The target is the Sigma D regulator from the Alteromonas/Salinimonas group.

Target sequence: MLDKLEQLQDQWGGHSTIVDSWLNARQQLLIHYCQLAGLNKTSVSLPEQQQVSEFCNMLMDYLSAGHFEVYELLVSDDDEGLGLKQRVYPLLSATTDSALKFNDDFATELSAVNSRRFDRELAALGEVLEDRFTLEDKLIQHMFEAHGPKHIQRAQQAKSD

Starting binder sequence: MDEWEVELIIFYLYRQMRIASSELRQAQRDGDEEATERLAELLEELKDEYDEYRAILRAMRRQ

In silico complex, binder last:
């Protein structure tokens, strides 16, 4: 009845674990982003350096997991996957550059920055992250479509034999 | 080398810096002077490499 979830988990054993950890990291990153953004709205002073450094570490871990492990799991090993990679990876790189710039500016030396600049740059990063998540969601959607069509195609081929 | 490969190197170096930094803090707590000196030197080398690749990536994105 609800055995589809168990079937997906079985098929996604090692892959599901990596993707699940990555999506949990995205959720945690967003929670910490909102905490920083909310603190700045209620204070005229900069947040604590440690809070920003922790957020930046989470940001870098999230980006790294995508780059090193997750995106290759989401993109099929065929012409459709190659085409998607060619369209999406350059756009991901643009968002990576923006995130690296934020990390460079704020991860270790916040004291040289006034709170208005920090607020503006944090808001700009939020927009970049929205764009990145949209791109990543296209990769996730591709994975479900590639898995579905291949499964259906194999079942139809077996029937005709 | 393209931007994707440079970005991979940057992420690798960042992770190595965090590991070395954590091990340095542990060596300092343990009073292990030899490990402290070795890890501080390693961390500086990793930071120099990180900064170098960040500069490469910024140059690649400049018009």
């Amino acid at each position: 009845m609800l055995d589809k979830l168990e079937q997906l988990q079985d098929q996604w054993g090692g892959h599901s674990t990596i993707v699940d950890s990555w999506l949990n990291a995205r959720q945690q990153l967003l929670i910490h982003y909102c905490q920083l953004a909310g603190l700045n709205k209620t204070s005229v002073s900069l947040p604590e350096q440690q809070q920003v450094s922790e957020f930046c570490n989470m940001l870098m871990d999230y980006l790294s997991a995508g780059h090193f492990e997750v995106y290759e799991l989401l993109v099929s090993d065929d012409d459709e996957g190659l085409g998607l990679k060619q369209r999406v990876y350059p756009l991901l790189s643009a968002t990576t550059d923006s995130a690296l710039k934020f990390n460079d500016d704020f991860a270790t030396e916040l004291s040289a920055v006034n709170s208005r600049r920090f607020d503006r740059e944090l808001a700009a990063l939020g927009e970049v992250l929205e764009d990145r998540f949209t791109l990543e969601d296209k990769l996730i959607q591709h994975m479900f479509e590639a898995h579905g069509p291949k499964h259906i195609q194999r079942a139809q081929q077996a029937k005709s034999d | 080398m393209d931007e994707w490969e440079v970005e991979l190197i940057i992420f690798y170096l960042y992770r190595q810096m965090r590991i070395a930094s954590s091990e340095l803090r542990q060596a300092q707590r343990d009073g292990d002077e030899e490990a402290t000196e070795r890890l501080a030197e390693l961390l500086e080398e990793l930071k120099d490499e990180y900064d170098e690749y960040r500069a490469i990536l910024r140059a690649m994105r400049r018009q």

All structures and outcomes described here are computed from models of the binding interface, and none is measured.

The first variant combines I10→L and Y14→N in the binder's first helix. In the starting design, I10 rests against the target's L100, while Y14 lies on the target's M60 and hydrogen-bonds to its N57. Where these replacements are made, the binder's predicted affinity climbs, and the variant becomes the baseline, the best design so far and the one on which further replacements are made. L10 only grazes L100, and N14 keeps the M60 contact but gives up the hydrogen bond. In the binder's second helix, R54 gains a salt bridge to the target's D97. That ion pair may outweigh the local losses, although this variant cannot show which replacement is responsible.

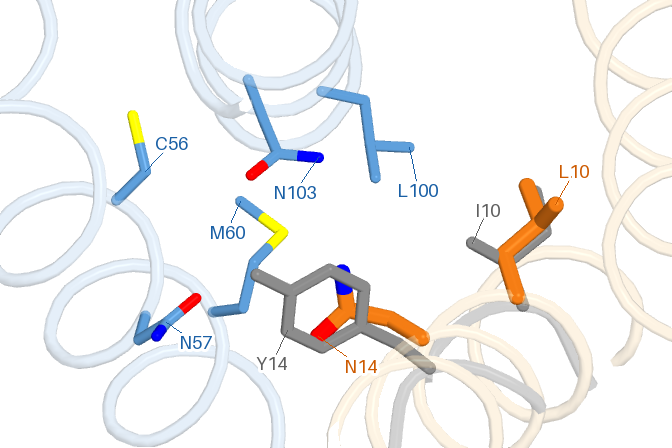
Y14→N and I10→L near the target's N57, M60, L100 and N103, with old side chains in gray, new ones in orange and target residues in blue. Each close-up shows one of several predicted models, with close polar atoms joined by dashes; only those that persist from model to model count as bonds in the text.

W4→L concerns a tryptophan near the start of the binder's first helix, whose indole sits against the target's H67, Y71, Y89 and L92. Engineered into the baseline, the replacement is predicted to loosen binding greatly, and it is discarded. The model no longer places the binder with any confidence, so there are no new contacts to describe. Leucine is hydrophobic, but it probably lacks the broad, flat face needed to cover this largely aromatic patch.

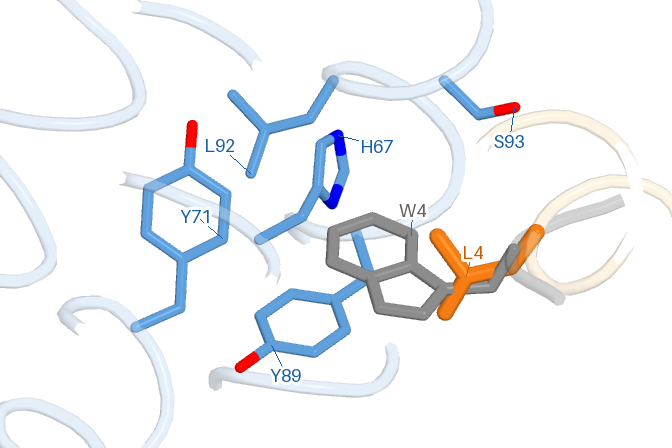
W4→L beside the target's H67, Y71, Y89, L92 and S93.

R15→E and R61→Q alter an arginine on each binder helix. R15 forms a salt bridge with the target's D61, and R61 pairs with the target's D97 while also touching A94. The complex between the target and this variant is computed to be far weaker than that of the baseline, which stays in place. E15 has no lasting contact with the target. Q61 still lies against D97 and hydrogen-bonds to the backbone of the target's S93, but it carries no charge. The binder's N14 also trades its M60 contact for a hydrogen bond to the target's N103. Losing positive charge opposite the aspartates is the likely cost, though it cannot be divided between the replacements.

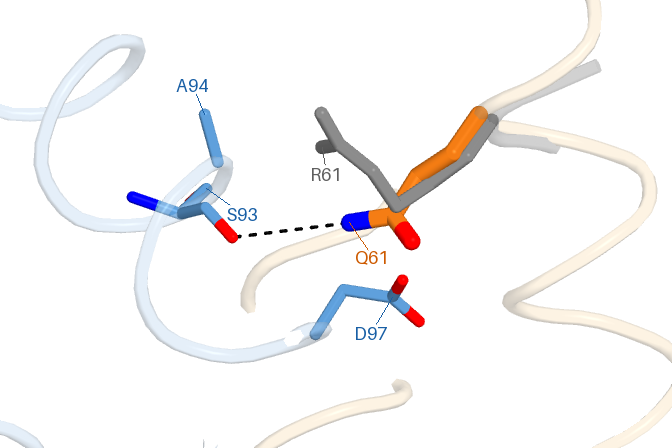
R61→Q beside the target's S93, A94 and D97.

E7→Q exchanges an acid for its amide in the binder's first helix. E7 lies against the target's H67, S93 and T96 and hydrogen-bonds to S93. With glutamine here, the modelled affinity rises, and the variant becomes the baseline. Q7 keeps those contacts and adds a hydrogen bond to the backbone of S93, a residue that now also hydrogen-bonds with the binder's E3 and touches its W4. An amide can donate a hydrogen bond where a carboxylate can only accept one, which plausibly explains the gain. Removing a negative charge near the target's D97 may help as well.

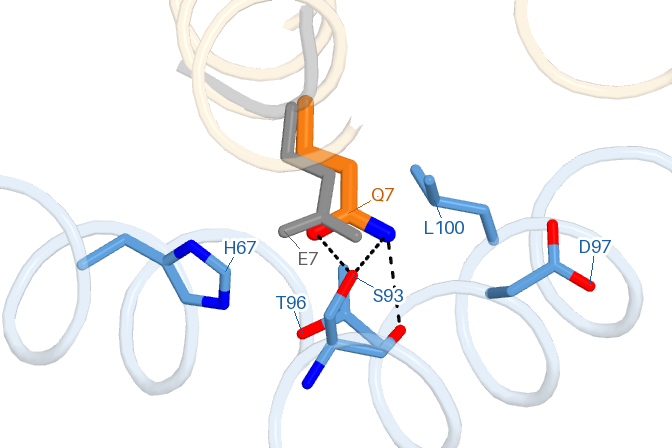
E7→Q among the target's H67, S93, T96, D97 and L100.

W4→Y puts a different aromatic residue in place of the binder's tryptophan, which now touches the target's H67, Y71, Y89, L92 and S93. Introduced into the baseline, the replacement sharply weakens predicted binding and is not kept. Y4 contacts H67 and Y89 and hydrogen-bonds to the H67 backbone, but it does not reach Y71, L92 or S93. Nearby, the binder's Q7 leaves H67 and its E3 loses the hydrogen bond to S93. Aromatic character alone seems insufficient, since the smaller ring covers only part of the patch.

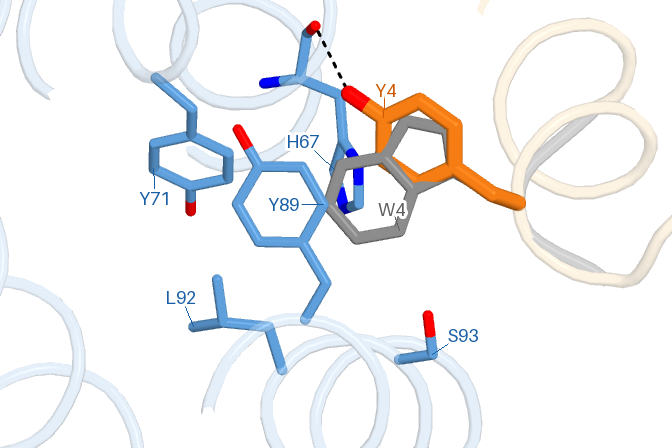
W4→Y with the target's H67, Y71, Y89, L92 and S93.

M1→S changes the binder's first residue, which lies in a loop and makes no persistent contact with the target. The resulting complex is predicted to be about as tight as that of the baseline, and M1 is retained. Serine also stays clear of the target, so neither side chain appears to contribute to recognition.

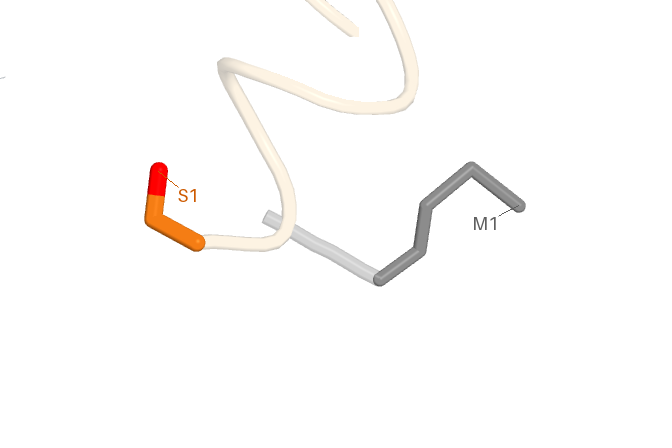
M1→S, with the old binder laid onto the new pose and no target residue close enough to be drawn.

W4→E places an acidic side chain where the binder's indole meets the target's H67, Y71, Y89, L92 and S93. Where this replacement is made, the computed affinity falls steeply, and the baseline is unchanged. E4 merely brushes H67 and Y89, and the binder's Q7 again loses its contact with H67. Glutamate offers little nonpolar surface and is costly to remove from water. Together with the leucine and tyrosine variants, this suggests that the site depends on the size and shape of tryptophan.

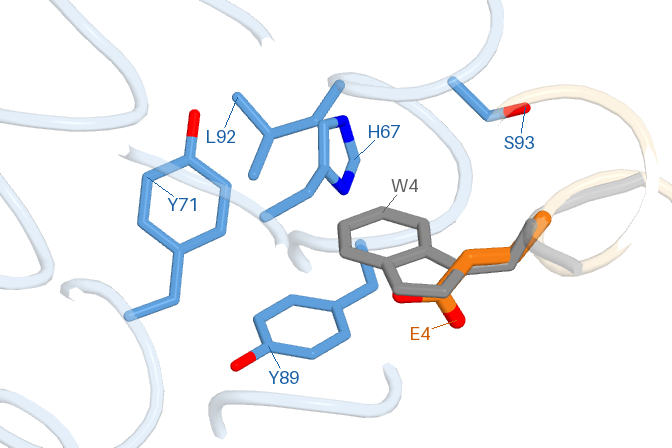
W4→E facing the target's H67, Y71, Y89, L92 and S93.

F11→M and R18→E both fall along the binder's first helix. F11 nestles among the target's M60, L63, S64, H67 and T96, while R18 lies against the target's N57 and forms a salt bridge with D61. Engineered into the baseline, the pair is predicted to loosen binding substantially, and both are dropped. M11 keeps most of the ring's neighbors but loses M60. E18 still touches N57 but cannot pair with D61. Elsewhere, the binder's L10 settles against the target's L100 and its N14 hydrogen-bonds to N103, evidently without making up the difference. Poorer filling of the nonpolar site, the charge reversal or both could account for the loss.

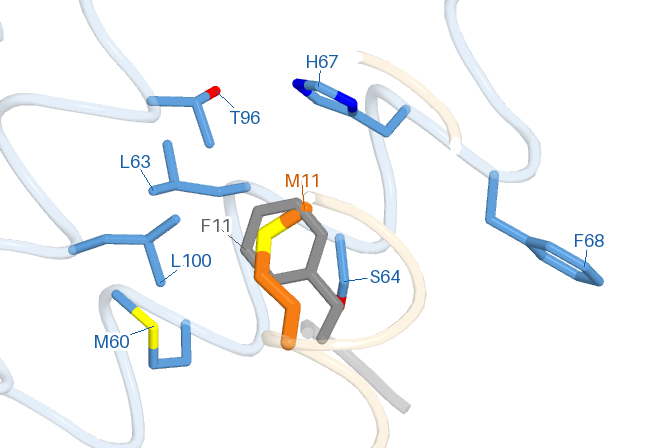
F11→M among the target's M60, L63, S64, H67, F68, T96 and L100.

R54→L acts alone on the binder's second helix, where the arginine forms salt bridges with the target's D97 and D104. The complex with this variant is modelled as much weaker than that of the baseline, so R54 stays. L54 makes only marginal contact with D104. The binder's Q7 now hydrogen-bonds to D97 and its L57 leans against that residue, but its E3 also comes close, setting like charges together. The result points to a need for positive charge between these aspartates, which a hydrocarbon side chain cannot meet.

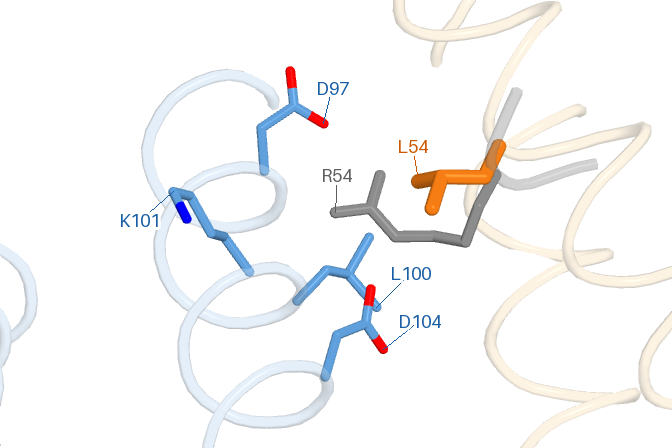
R54→L near the target's D97, L100, K101 and D104.

L8→G removes a side chain from the binder's first helix, one that rests on the target's H67 and F68. With this replacement, the predicted affinity climbs, and the variant becomes the baseline. The backbone of G8 hydrogen-bonds to H67. The binder's W4 also gains hydrogen bonds to H67, including through the backbone, and its F11 now reaches F68. In exchange, W4 leaves the target's S93 and Q7 leaves H67. Glycine usually destabilizes a helix, but here the absence of a side chain probably lets the helix approach H67 closely and improves the fit of its aromatic neighbors.

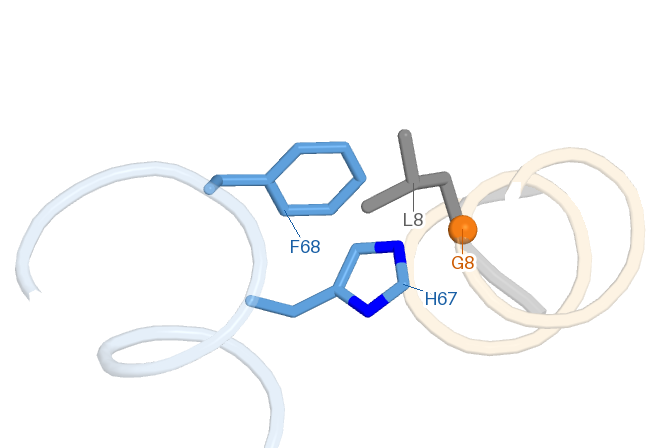
L8→G opposite the target's H67 and F68.

L10→I restores the binder's original residue at a position where leucine only skims the target's L100. Placed in the baseline, the replacement is expected to leave binding about the same, and L10 is retained. I10 makes fuller contact with L100 to no evident benefit. The position appears to accept either isomer, which hints that Y14→N drove the gain in the first variant, although the surrounding sequence has since changed.

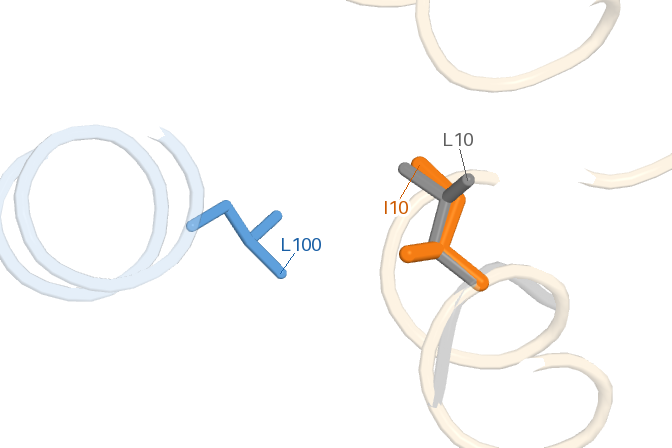
L10→I beside the target's L100.

L10→R and L57→I involve both binder helices at the edge of the interface. L10 lightly touches the target's L100, and L57 lightly touches its D97 and L100. The complex with this variant is predicted to be less tight than that of the baseline, and neither replacement is adopted. R10 lies along L100 and forms a salt bridge with D97, while I57 only grazes D97. The binder's F11 gains contact with L100 and its Y50 with the target's D104, but R54 loses its bridge to D97 and Q7 no longer rests against S93. The new arginine may simply displace an established partner of D97, though an effect of I57 cannot be excluded.

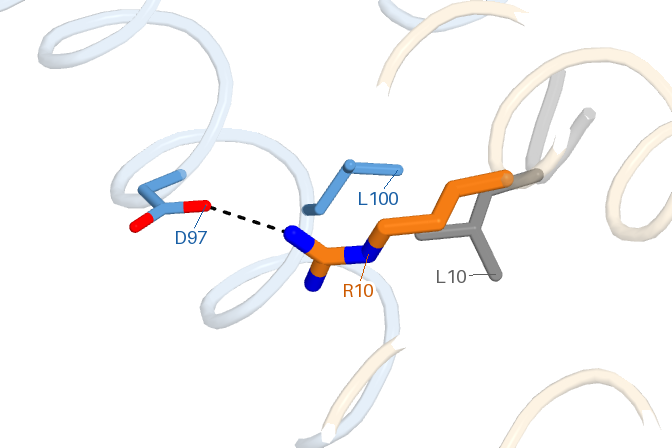
L10→R near the target's D97 and L100.

N14→F and R61→V substitute nonpolar residues for polar ones in the binder. N14 touches the target's M60, and R61 lies against the target's D97 in a salt bridge. Where both replacements are made, the modelled affinity slips, and the baseline stands. F14 contacts M60 and the target's N103, whereas V61 scarcely reaches D97. The binder's Q7 gains a hydrogen bond to D97, but R54 loses its bridge there and E3 brings a like charge close. The binder's W4 also leaves the target's L92, and its Y50 loses a hydrogen bond to D104. Weakened charge pairing around D97 is a plausible cause, but the phenylalanine may share responsibility.

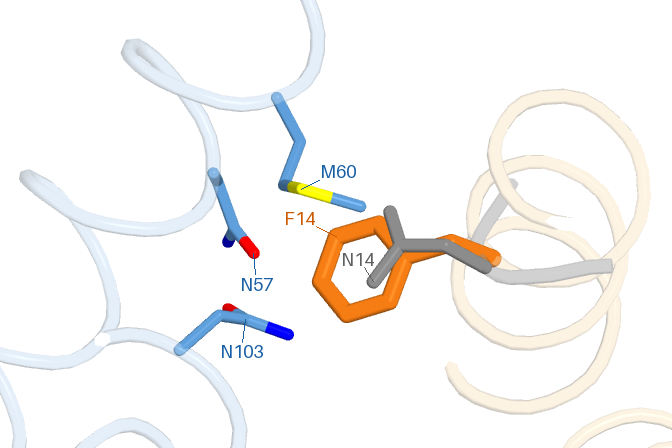
N14→F beside the target's N57, M60 and N103.

Q7→R and R61→P add an arginine to the binder's first helix and remove one from its second. Q7 touches the target's S93 and T96 and hydrogen-bonds to S93, backbone included, while R61 pairs with D97. Built into the baseline, the replacements loosen predicted binding and are set aside. R7 keeps touching S93 and T96 and forms a salt bridge with D97, but the hydrogen bonds to S93 disappear. P61 has no stable contact. The binder's R62 takes up a bridge to D97 as R54 loses its own, and W4 parts from the target's L92. Substitute ion pairs apparently do not make up for the original network, and proline may also distort the end of the helix.

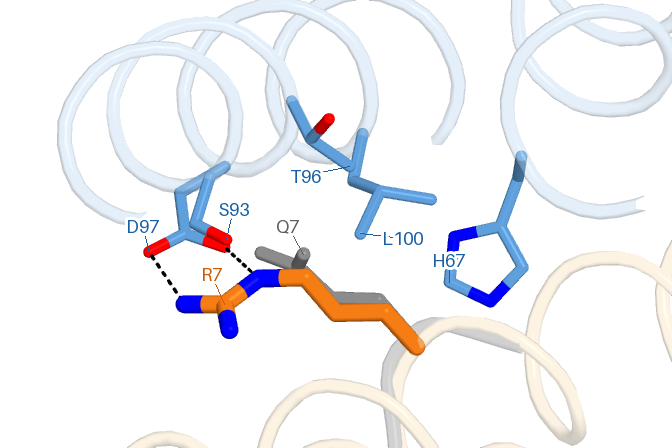
Q7→R among the target's H67, S93, T96, D97 and L100.

Q7→T and R18→L lie toward opposite ends of the binder's contact stripe on the first helix. Q7 hydrogen-bonds to the target's S93 and touches T96, and R18 lies against N57 while pairing with D61. This variant is computed to bind far less tightly than the baseline and is not carried forward. Its position on the target is too uncertain for contacts to be assigned. Threonine may be too short to reproduce the glutamine's hydrogen bonds, and leucine cannot form a salt bridge, so the helix may lose its hold at both ends.

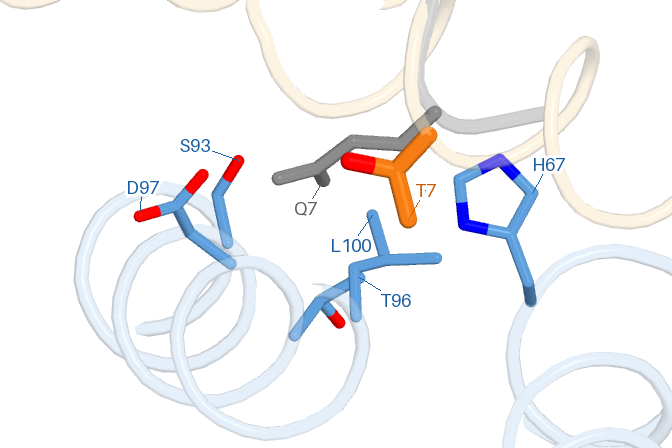
Q7→T, with the variant laid onto the earlier design's pose, near the target's H67, S93, T96, D97 and L100.

N14→S and Y50→Q each make a polar binder side chain smaller. N14 rests on the target's M60, and Y50, in the second helix, hydrogen-bonds to the target's D104. With these replacements, the predicted affinity drops sharply, and the baseline is kept. S14 makes only glancing contact with M60 and N103, as does Q50 with D104. The binder's R54 loses its bridge to the target's D97, and R61 no longer lies against that residue. New hydrogen bonds from the binder's Q7 to D97 and from R61 to S93 do not appear to compensate. Both side chains may fall short of their partners, but their separate effects are unknown.

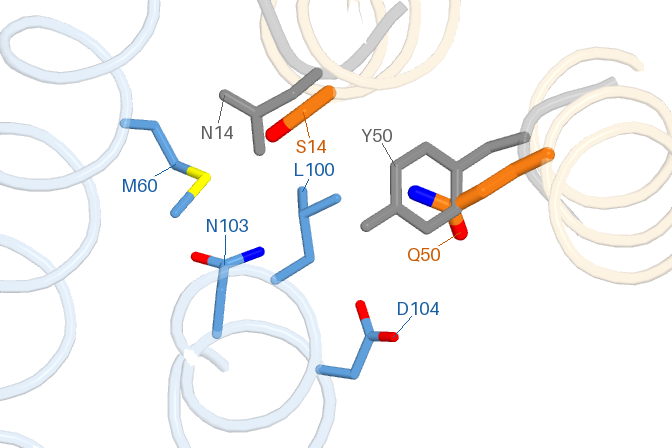
N14→S and Y50→Q near the target's M60, L100, N103 and D104.

R58→W changes an arginine of the binder's second helix that now only brushes the target's D104. Engineered into the baseline, the replacement is predicted to preserve binding, and R58 is left in place. W58 finds no steady partner on the target. The contrast with R54 suggests that an arginine's value depends on how well it engages an acid, and that proximity alone counts for little.

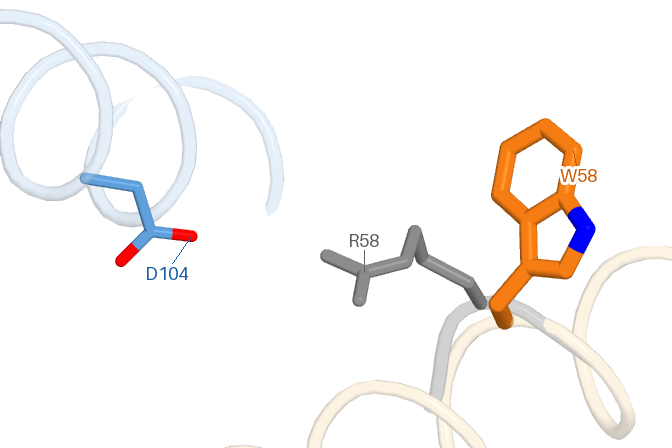
R58→W near the target's D104.

The best design overall carries E7→Q, L8→G, I10→L and Y14→N. Its interface is modelled with confidence, and it is predicted to bind far more tightly than the starting design.

Final binder sequence: MDEWEVQGILFYLNRQMRIASSELRQAQRDGDEEATERLAELLEELKDEYDEYRAILRAMRRQ

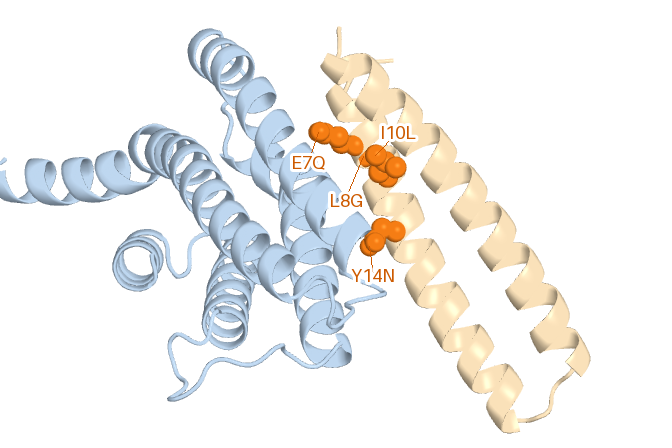
The whole final complex, with the target in pale blue, the binder in pale orange and the side chains that differ from the start as orange spheres.

Against this target, the predictions favor a helix that presents aromatic side chains with an open space between them. Binder position 4 calls for tryptophan, which covers the target's H67, Y71, Y89 and L92 and is poorly replaced by leucine, tyrosine or glutamate. At position 8, glycine is preferred to leucine, apparently because it makes room for H67. Position 7 does better with glutamine than with glutamate opposite the target's S93. Phenylalanine at position 11 fills the site formed by the target's M60, L63, S64, H67, F68 and T96, and asparagine at position 14 rests against M60, although neither position is tested alone.

Around this core, the predictions favor arginines facing the target's acids. The clearest case is the binder's R54, between the target's D97 and D104. Keeping the binder's R15 and R18 opposite the target's D61, R61 opposite D97 and Y50 opposite D104 is also favored, on evidence from paired replacements only. The binder's positions 1 and 58 tolerate the changes tried, and position 10 accepts leucine or isoleucine. The models argue against shrinking the tryptophan, removing or reversing the charges that face the aspartates, and adding contacts to D97 at the expense of its salt bridge with R54.